# Designing a nanobody against a Cloacibacillus transcriptional regulator

The target was a transcriptional regulator from Cloacibacillus, possibly a single domain of it.

Target sequence: MVYKNGFRVWDEEFERELYTSEEIQENNIQAQLMCELIRARQEKNVSQRDLKEMTGIAQSTIARIESGATVPSLTTLIKILAPLGKTLAIVPITKN

Starting nanobody, numbered sequentially along the chain: QVQLQESGGGLVQAGGSLRLSCAVSGSSHIADIMGWYRQAPGKQREFVASIALANRTKYRDSVKGRFTISRDNAKNTVYLQMNSLKPEDTAVYYCNADFYDYNDLDRRDSYWGQGTQVTVSS

The two are predicted to dock like this:
Amino acid sequence: MVYKNGFRVWDEEFERELYTSEEIQENNIQAQLMCELIRARQEKNVSQRDLKEMTGIAQSTIARIESGATVPSLTTLIKILAPLGKTLAIVPITKN
Amino acid sequence: QVQLQESGGGLVQAGGSLRLSCAVSGSSHIADIMGWYRQAPGKQREFVASIALANRTKYRDSVKGRFTISRDNAKNTVYLQMNSLKPEDTAVYYCNADFYDYNDLDRRDSYWGQGTQVTVSS
């Protein structure tokens, strides 16, 4: 039993058996993408409906991307981010 | 200040059903992985079910086909539907939410609820 941020955690060895490093990385990138997309949209006061009007992408598709139900293609992601003033970049992995 | 609150536990007859809920508050981020674990008296905590994004689910073999995990990210809530309950399922059930740092995937913040008792009588 390992503690982090004052709370109990379960055995890290078991978690490695449950998910591969690749699966964890994919999931983490998707989670951060969802959060950043929602934040970028809210900063500009753009609704999902507004984003549909700007991009031509179905509102249901935008909703599924933001809820984590589907992974967008690179092309779709670029189309959604452009009117929000955002782009994609490859960055180094750094630890604070 | 991330807090997890379980609900839905109780006493049920063998063969019955319960639905557990766990609401996550105090987070600005959606959890990477959410899950349910259980601990019976005198035993180590054991994995029950997990759900990642894109509806990726995993189950302990002994609960496959009987338990279903789901999540509602708009409510930041994870659920465990438990059907065909057996006395062996009696335990305190804990929900868990894991948040990973994309800069270092060996580092994660893991949060646990206080647990909810499930008792299945024969």
């Amino acid at each position: 039993m390992v503690y982090k941020n004052g709370f109990r955690v379960w055995d890290e060895e078991f978690e490695r058996e449950l998910y591969t490093s690749e699966e964890i990385q994919e999931n983490n990138i998707q989670a951060q993408l969802m959060c950043e997309l929602i934040r970028a949209r809210q900063e500009k006061n753009v609704s999902q409906r507004d984003l549909k009007e700007m991009t031509g992408i179905a509102q249901s598709t935008i909703a599924r991307i933001e809820s984590g139900a589907t992974v967008p293609s690179l092309t779709t992601l670029i189309k959604i981010l452009a009117p929000l003033g955002k782009t994609l970049a490859i960055v180094p992995i750094t630890k604070n | 200040q991330v807090q997890l609150q379980e609900s839905g536990g109780g006493l049920v007859q063998a063969g019955g059903s319960l639905r557990l809920s766990c609401a996550v508050s105090g987070s600005s981020h959606i959890a990477d992985i959410m899950g349910w674990y259980r601990q019976a008296p005198g035993k180590q905590r054991e994995f029950v079910a997990s759900i990642a994004l894109a509806n990726r689910t995993k189950y302990r073999d002994s609960v496959k086909g009987r338990f279903t995990i789901s999540r509602d990210n708009a409510k930041n809530t994870v659920y465990l539907q438990m059907n065909s309950l057996k006395p062996e399922d009696t335990a305190v059930y804990y929900c868990n939410a894991d948040f990973y740092d994309y800069n270092d995937l060996d580092r994660r913040d893991s949060y646990w609820g206080q647990g909810t008792q499930v008792t299945v009588s024969s």

All structures and binding effects described here were computed, and only experiments could confirm them.

## CDR2 and CDR3 along the target's helices

The first trial changed the binder's CDR2: A to G at position 52, L to I at position 53 and R to T at position 56. A52 had grazed the target's Y19 and N27, L53 had lain against N27, Q30, A31 and M34, and R56 had formed a salt bridge with E26. Predicted binding was reduced, and no reliable pose emerged. Losing the salt bridge or reshaping the leucine could each have contributed.

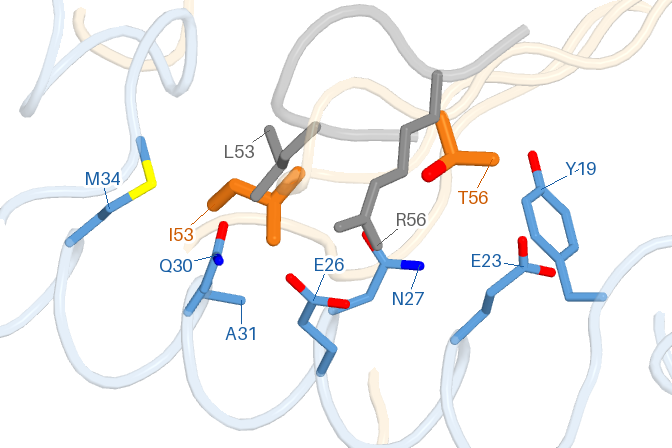
L to I at position 53 and R to T at position 56 near target E26, N27 and M34, with old side chains gray, new ones orange and target residues blue. The close-ups each come from a single predicted structure, whose polar contacts are dashed; the text follows the consensus of the predictions, so the two can differ.

Next came A to L at position 54 and Y to K at position 100, in CDR3. A54 had made a backbone hydrogen bond with target G68, while Y100 had touched I24 and bonded to N28. Predicted binding was essentially unchanged, so the start remained the parent sequence. In a shifted pose, L54 met E26 and K100 bonded to N28, but binder I30 left target M34 and C35. Gains and losses apparently balanced.

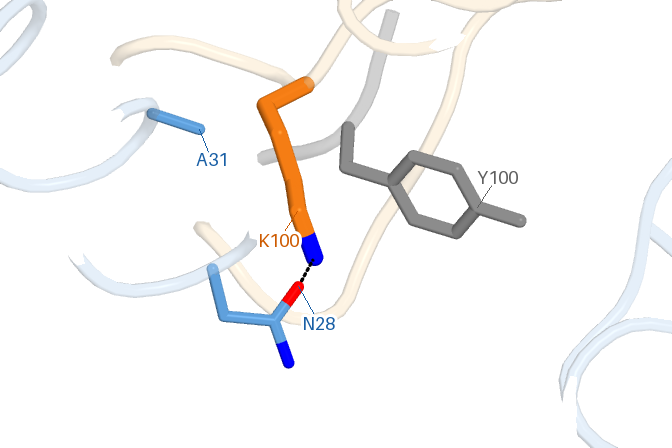
Y to K at position 100 near target N28 and A31, with the old binder laid onto the new pose.

The third trial combined I to A at position 33, K to F at position 58 and D to L at position 109. I33 in CDR1 had rested on target Y19, K58 had touched L18 and Y19 and bonded to the L18 backbone, and D109 had no lasting contact. Predicted binding was greatly reduced. The complex could not be placed with confidence, perhaps because both supports around Y19 had changed.

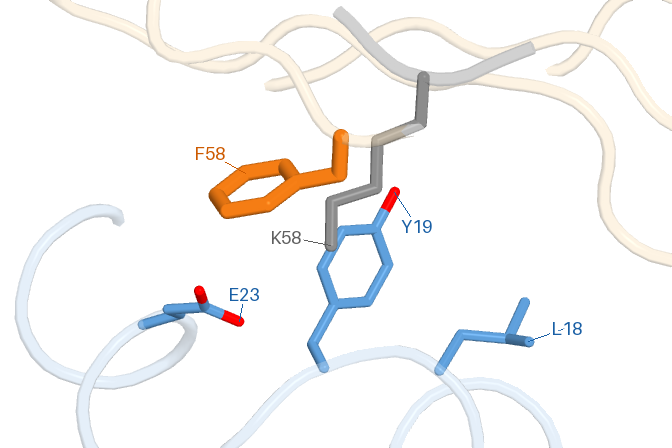
K to F at position 58 near target L18, Y19 and E23.

A to L at position 52 was then tried with Y to K at position 100 and S to D at position 110. A52 had only grazed target Y19 and N27, Y100 had met I24 and N28, and S110 had brushed K4. Predicted binding improved, and this became the parent sequence. The pose shifted, with L52 against Y19, E23 and N27, K100 forming a salt bridge with E15, and D110 still peripheral. Since the lysine had brought no net gain earlier, leucine filling the space beside Y19 was the likelier cause.

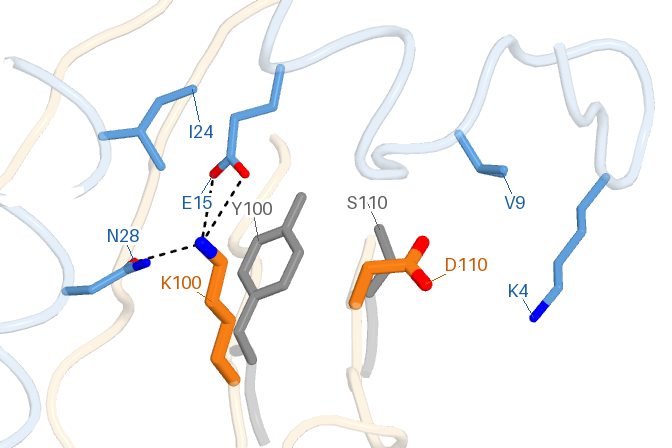
Y to K at position 100 and S to D at position 110 near target K4, E15 and N28, with the old binder laid onto the new pose.

The following trial made L to E at position 52, D to V at position 104 and D to L at position 110. L52 had been seated on target Y19, E23 and N27, whereas neither aspartate had much contact. A large reduction in predicted binding followed, with no dependable pose. A carboxylate at position 52 would probably have been partly buried and repelled by E23.

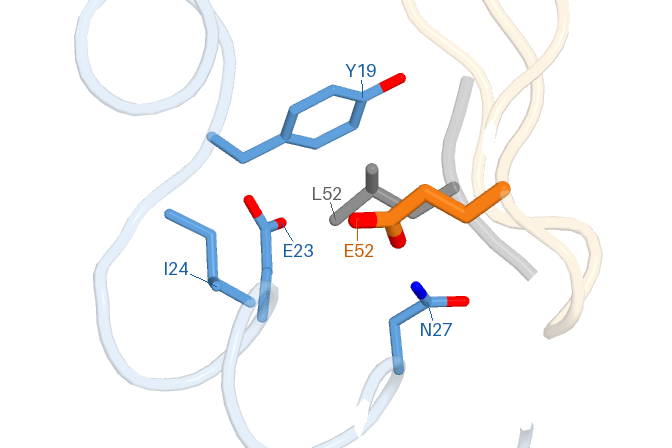
L to E at position 52 near target Y19, E23, I24 and N27.

## CDR1 and the surface from W10 to A31

D to A at position 32 was paired with R to K at position 108. The backbone of D32 had bonded to target N27, and R108 had lain on W10 and D11 with a salt bridge to E15. The pair reduced predicted binding. A32 kept the backbone bond, but in a shifted pose K108 touched D11 and E12 instead of W10 and E15. Arginine's longer reach and flat guanidinium may have suited that aromatic and acidic patch better.

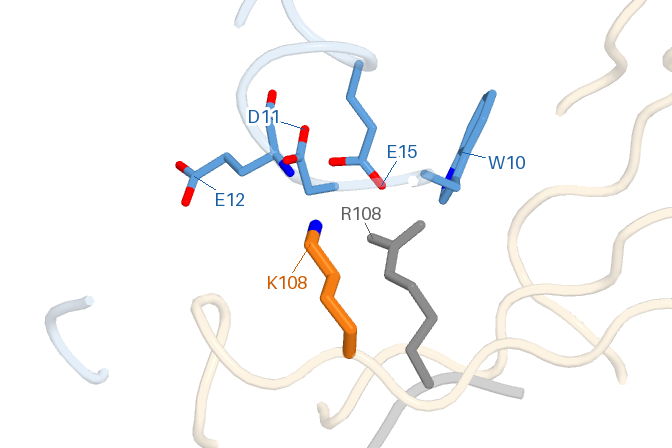
R to K at position 108 near target W10, D11, E12 and E15.

Another trial brought together I to P at position 33, L to H at position 52 and L to W at position 53. I33 had touched target W10 and E15, L52 had met Y19, E23 and N27, and L53 had covered the helix from N27 to M34. Predicted binding was sharply reduced, leaving no trustworthy pose. Proline could have distorted CDR1 and tryptophan could have crowded the helix, but the effects were not separable.

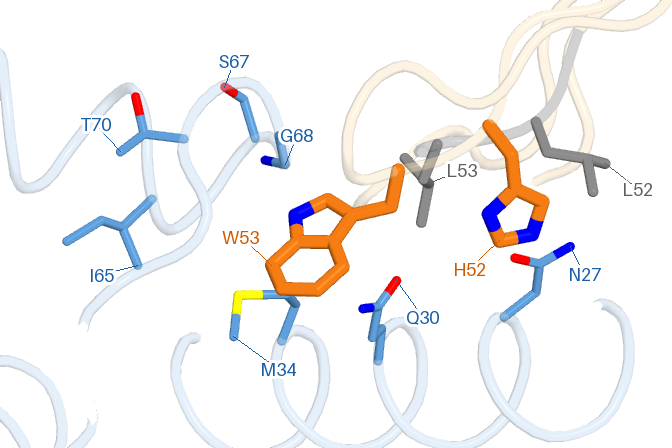
L to W at position 53 and L to H at position 52 near target N27, Q30, M34 and S67.

The next replacements were D to M at position 32 and R to F at position 56. D32 had offered its backbone bond to target N27, while R56 had touched Y19 and E23 and paired with E26. Predicted binding was improved, and both entered the parent sequence. M32 kept the bond and added contact with N28 and A31, and F56 lay across Y19, E23 and E26. The added nonpolar surface plausibly outweighed the lost salt bridge.

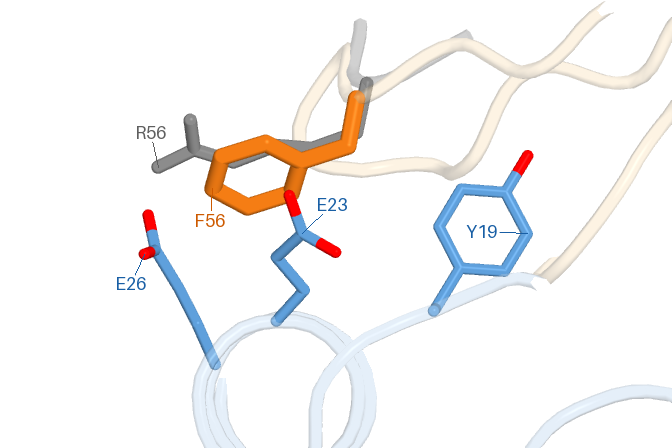
R to F at position 56 near target Y19, E23 and E26.

Aromatic rings came in with I to W at position 51, L to F at position 52 and D to W at position 98. I51 had brushed target Y19, L52 had rested on Y19 and N27, and D98 had grazed W10. Predicted binding stayed about level, and the parent sequence was kept. F52 also reached W10, E15, E23 and I24, W98 met W10, and W51 stayed marginal. There seemed to be room for a ring at position 52, without an evident advantage.

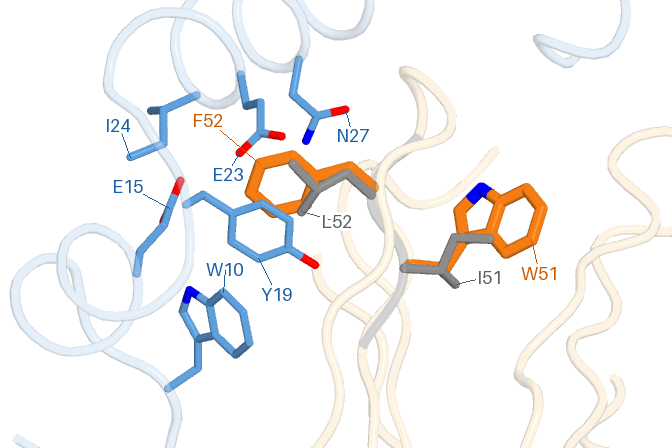
L to F at position 52 and I to W at position 51 near target W10, Y19 and N27.

The tenth trial made M to N at position 32, L to A at position 52 and F to R at position 56. M32 had met target N27, N28 and A31, L52 had touched Y19 and N27, and F56 had covered Y19, E23 and E26. The combination reduced predicted binding severely and gave no credible pose. Stripping so much nonpolar surface at once was a likely cause.

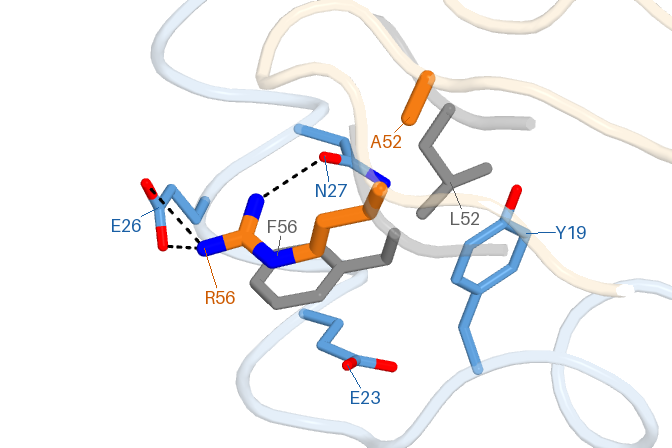
F to R at position 56 and L to A at position 52 near target Y19, E23, E26 and N27.

M to A at position 32 and F to I at position 56 followed, altering the methionine on target N28 and A31 and the ring on Y19, E23 and E26. Predicted binding was reduced. A32 retained only the backbone bond to N27, and I56 no longer touched E26. Both side chains were probably too short to cover the same surface.

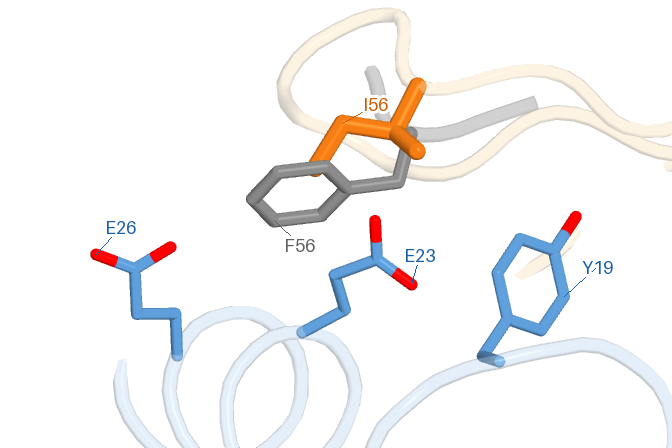
F to I at position 56 near target Y19, E23 and E26.

I to G at position 33 was then combined with L to A at position 52. I33 had contacted target W10 and E15, and L52 had contacted Y19 and N27. Here predicted binding was reduced. G33 hardly reached W10, and A52 kept Y19 but lost N27, suggesting that the smaller residues left the interface underfilled.

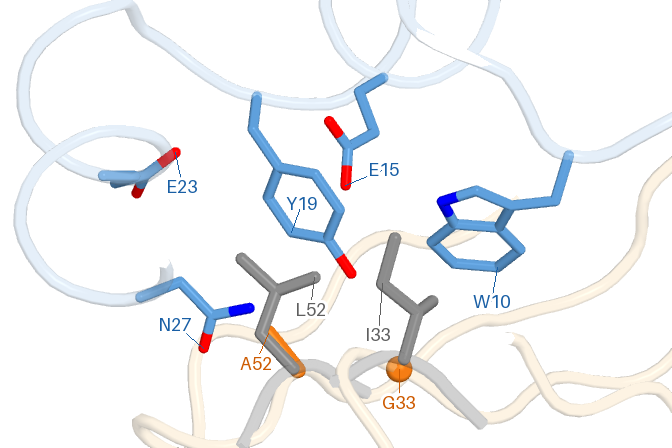
L to A at position 52 and I to G at position 33 near target W10, E15, Y19 and N27.

## CDR3 beside C35 and the central helical face

The next trial made Y to F at position 102 and D to Y at position 110. Y102 had lain on target C35 and I38, while D110 had no persistent partner. Predicted binding was about the same, and neither was kept. F102 held the same contacts, so the hydroxyl seemed dispensable, and Y110 reached W10 without clear benefit.

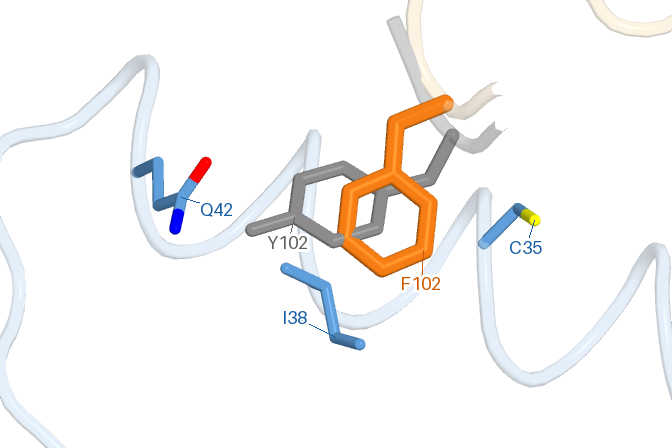
Y to F at position 102 near target C35, I38 and Q42.

In CDR2, S to L at position 50 accompanied L to R at position 53. S50 had touched target W10 and hydrogen-bonded to Y19, and L53 had bonded to N27 through its backbone while resting on Q30, A31 and M34. Predicted binding was much reduced, and no convincing pose was found. Leucine removed a bonding hydroxyl and arginine brought charge to a largely nonpolar patch, either of which could have been responsible.

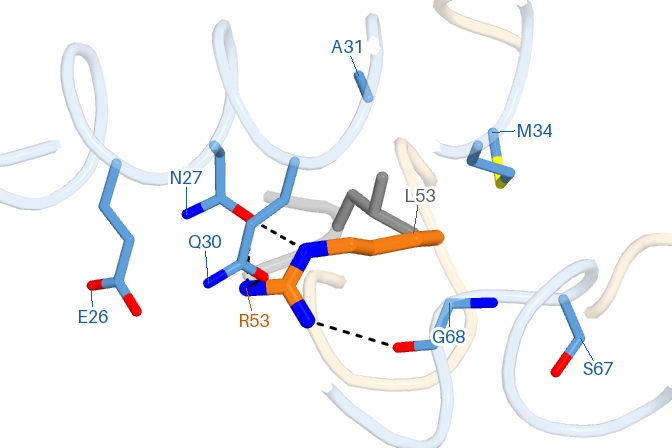
L to R at position 53 near target N27, Q30, A31 and M34.

K to L at position 100 came with Y to R at position 102. K100 had by then settled on target A31, Q32 and C35, and Y102 on C35 and I38. This left predicted binding effectively unchanged, and the parent sequence stood. Both new residues kept those contacts, and R102 made a backbone hydrogen bond to R39. This stretch apparently accepted quite different side chains with enough carbon to lie along the helix.

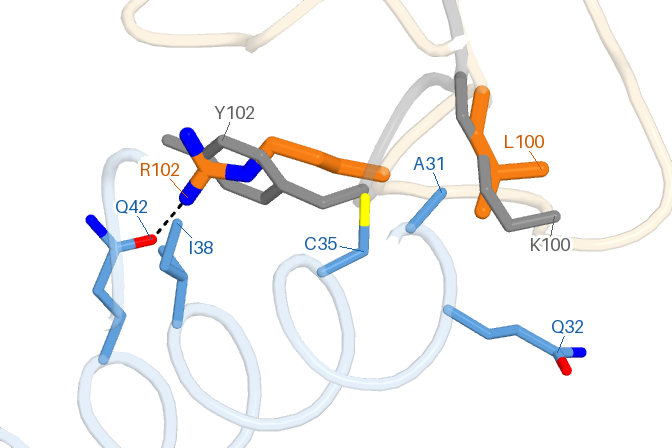
Y to R at position 102 and K to L at position 100 near target A31, Q32, C35 and I38.

## Around Y19 and the neighboring helix

Another trial made L to Y at position 52, A to Y at position 54 and Y to F at position 102. L52 had touched target Y19 and N27, A54 had met E26 and N27, and Y102 had met C35 and I38. No clear change in predicted binding resulted, and none was carried forward. Y52 bonded to E15, Y54 bonded to the G68 backbone, and F102 touched C35 and R39. The new bonds may merely have offset losses, including binder N73's bond to G68.

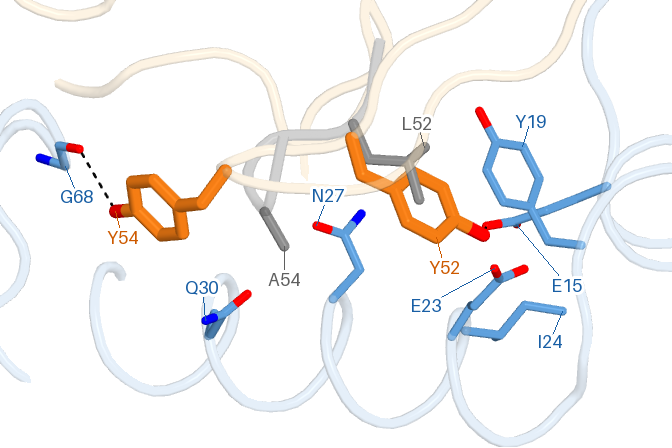
L to Y at position 52 and A to Y at position 54 near target E15, Y19, N27 and G68.

F to R at position 56 was next joined by D to I at position 98 and K to E at position 100. F56 had covered target Y19, E23 and E26, D98 had grazed W10, and K100 had lain on A31, Q32 and C35. Predicted binding improved, making this the parent sequence. R56 regained the E26 salt bridge while still touching Y19 and E23, I98 sat against W10, and E100 touched C35. Binder I30 also gained a backbone bond with S67. Exchanging a charge beside W10 for a nonpolar group plausibly helped, though no replacement was isolated.

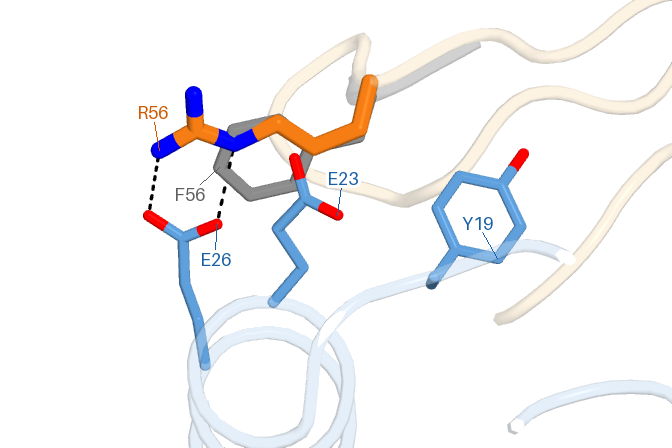
F to R at position 56 near target Y19, E23 and E26.

M to S at position 32, L to T at position 52 and L to Y at position 105 were then tried together. M32 had met target N27 and A31, L52 had touched Y19 and N27, and L105 had rested on C35 and E36. Predicted binding was reduced, so they were dropped. S32 lost A31, T52 kept the leucine's partners, and Y105 touched Q32 and bonded to E36, while binder I30 lost its S67 bond. The smaller polar residues probably filled their sites less well.

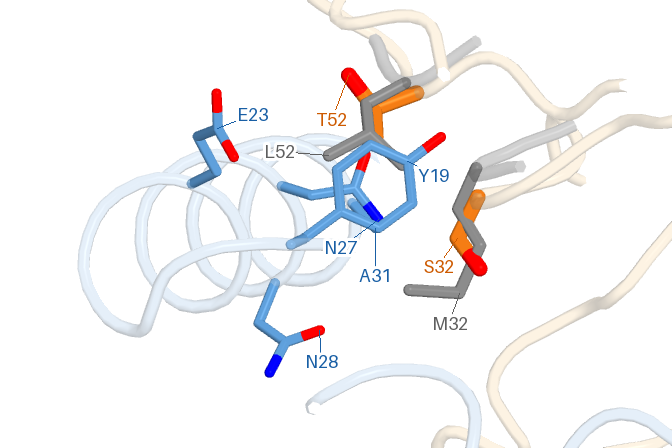
L to T at position 52 and M to S at position 32 near target Y19, N27 and A31.

## What the target wants from a binder

The best design came from trial 17 and carried M32, L52, I98, E100 and D110, with the original R56 restored. Its predicted binding was greatly improved over the start, and its modelled interface was moderately confident.

Final sequence: QVQLQESGGGLVQAGGSLRLSCAVSGSSHIAMIMGWYRQAPGKQREFVASILLANRTKYRDSVKGRFTISRDNAKNTVYLQMNSLKPEDTAVYYCNAIFEDYNDLDRRDDYWGQGTQVTVSS

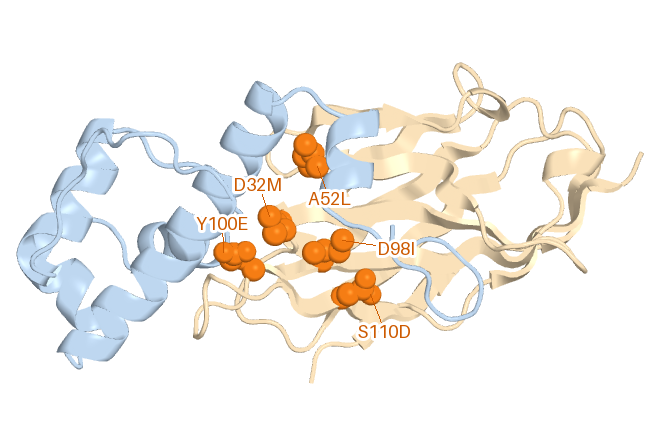
The whole final complex, with the target pale blue, the binder pale orange and side chains that differ from the start as orange spheres.

The predictions favored nonpolar coverage of the target's W10, Y19 and the helix from N27 to M34. On the binder, that meant leucine at position 52, where aromatic rings were also tolerated, methionine at 32, leucine at 53, and isoleucine at 33 and 98. Position 56 suited arginine or phenylalanine, both able to span Y19, E23 and E26. The favored designs also retained S50 bonded to target Y19, K58 against L18 and Y19, R108 near E15, and backbone bonds from positions 32 and 53 to N27. Positions 100, 102 and 110 accepted varied chemistry.

The predictions disfavored designs that shrank position 32, 33, 52 or 56, put an acid at 52, or disturbed S50 or L53. Because replacements always came in groups, these preferences remained inferences, best supported where they recurred, as at positions 32 and 52.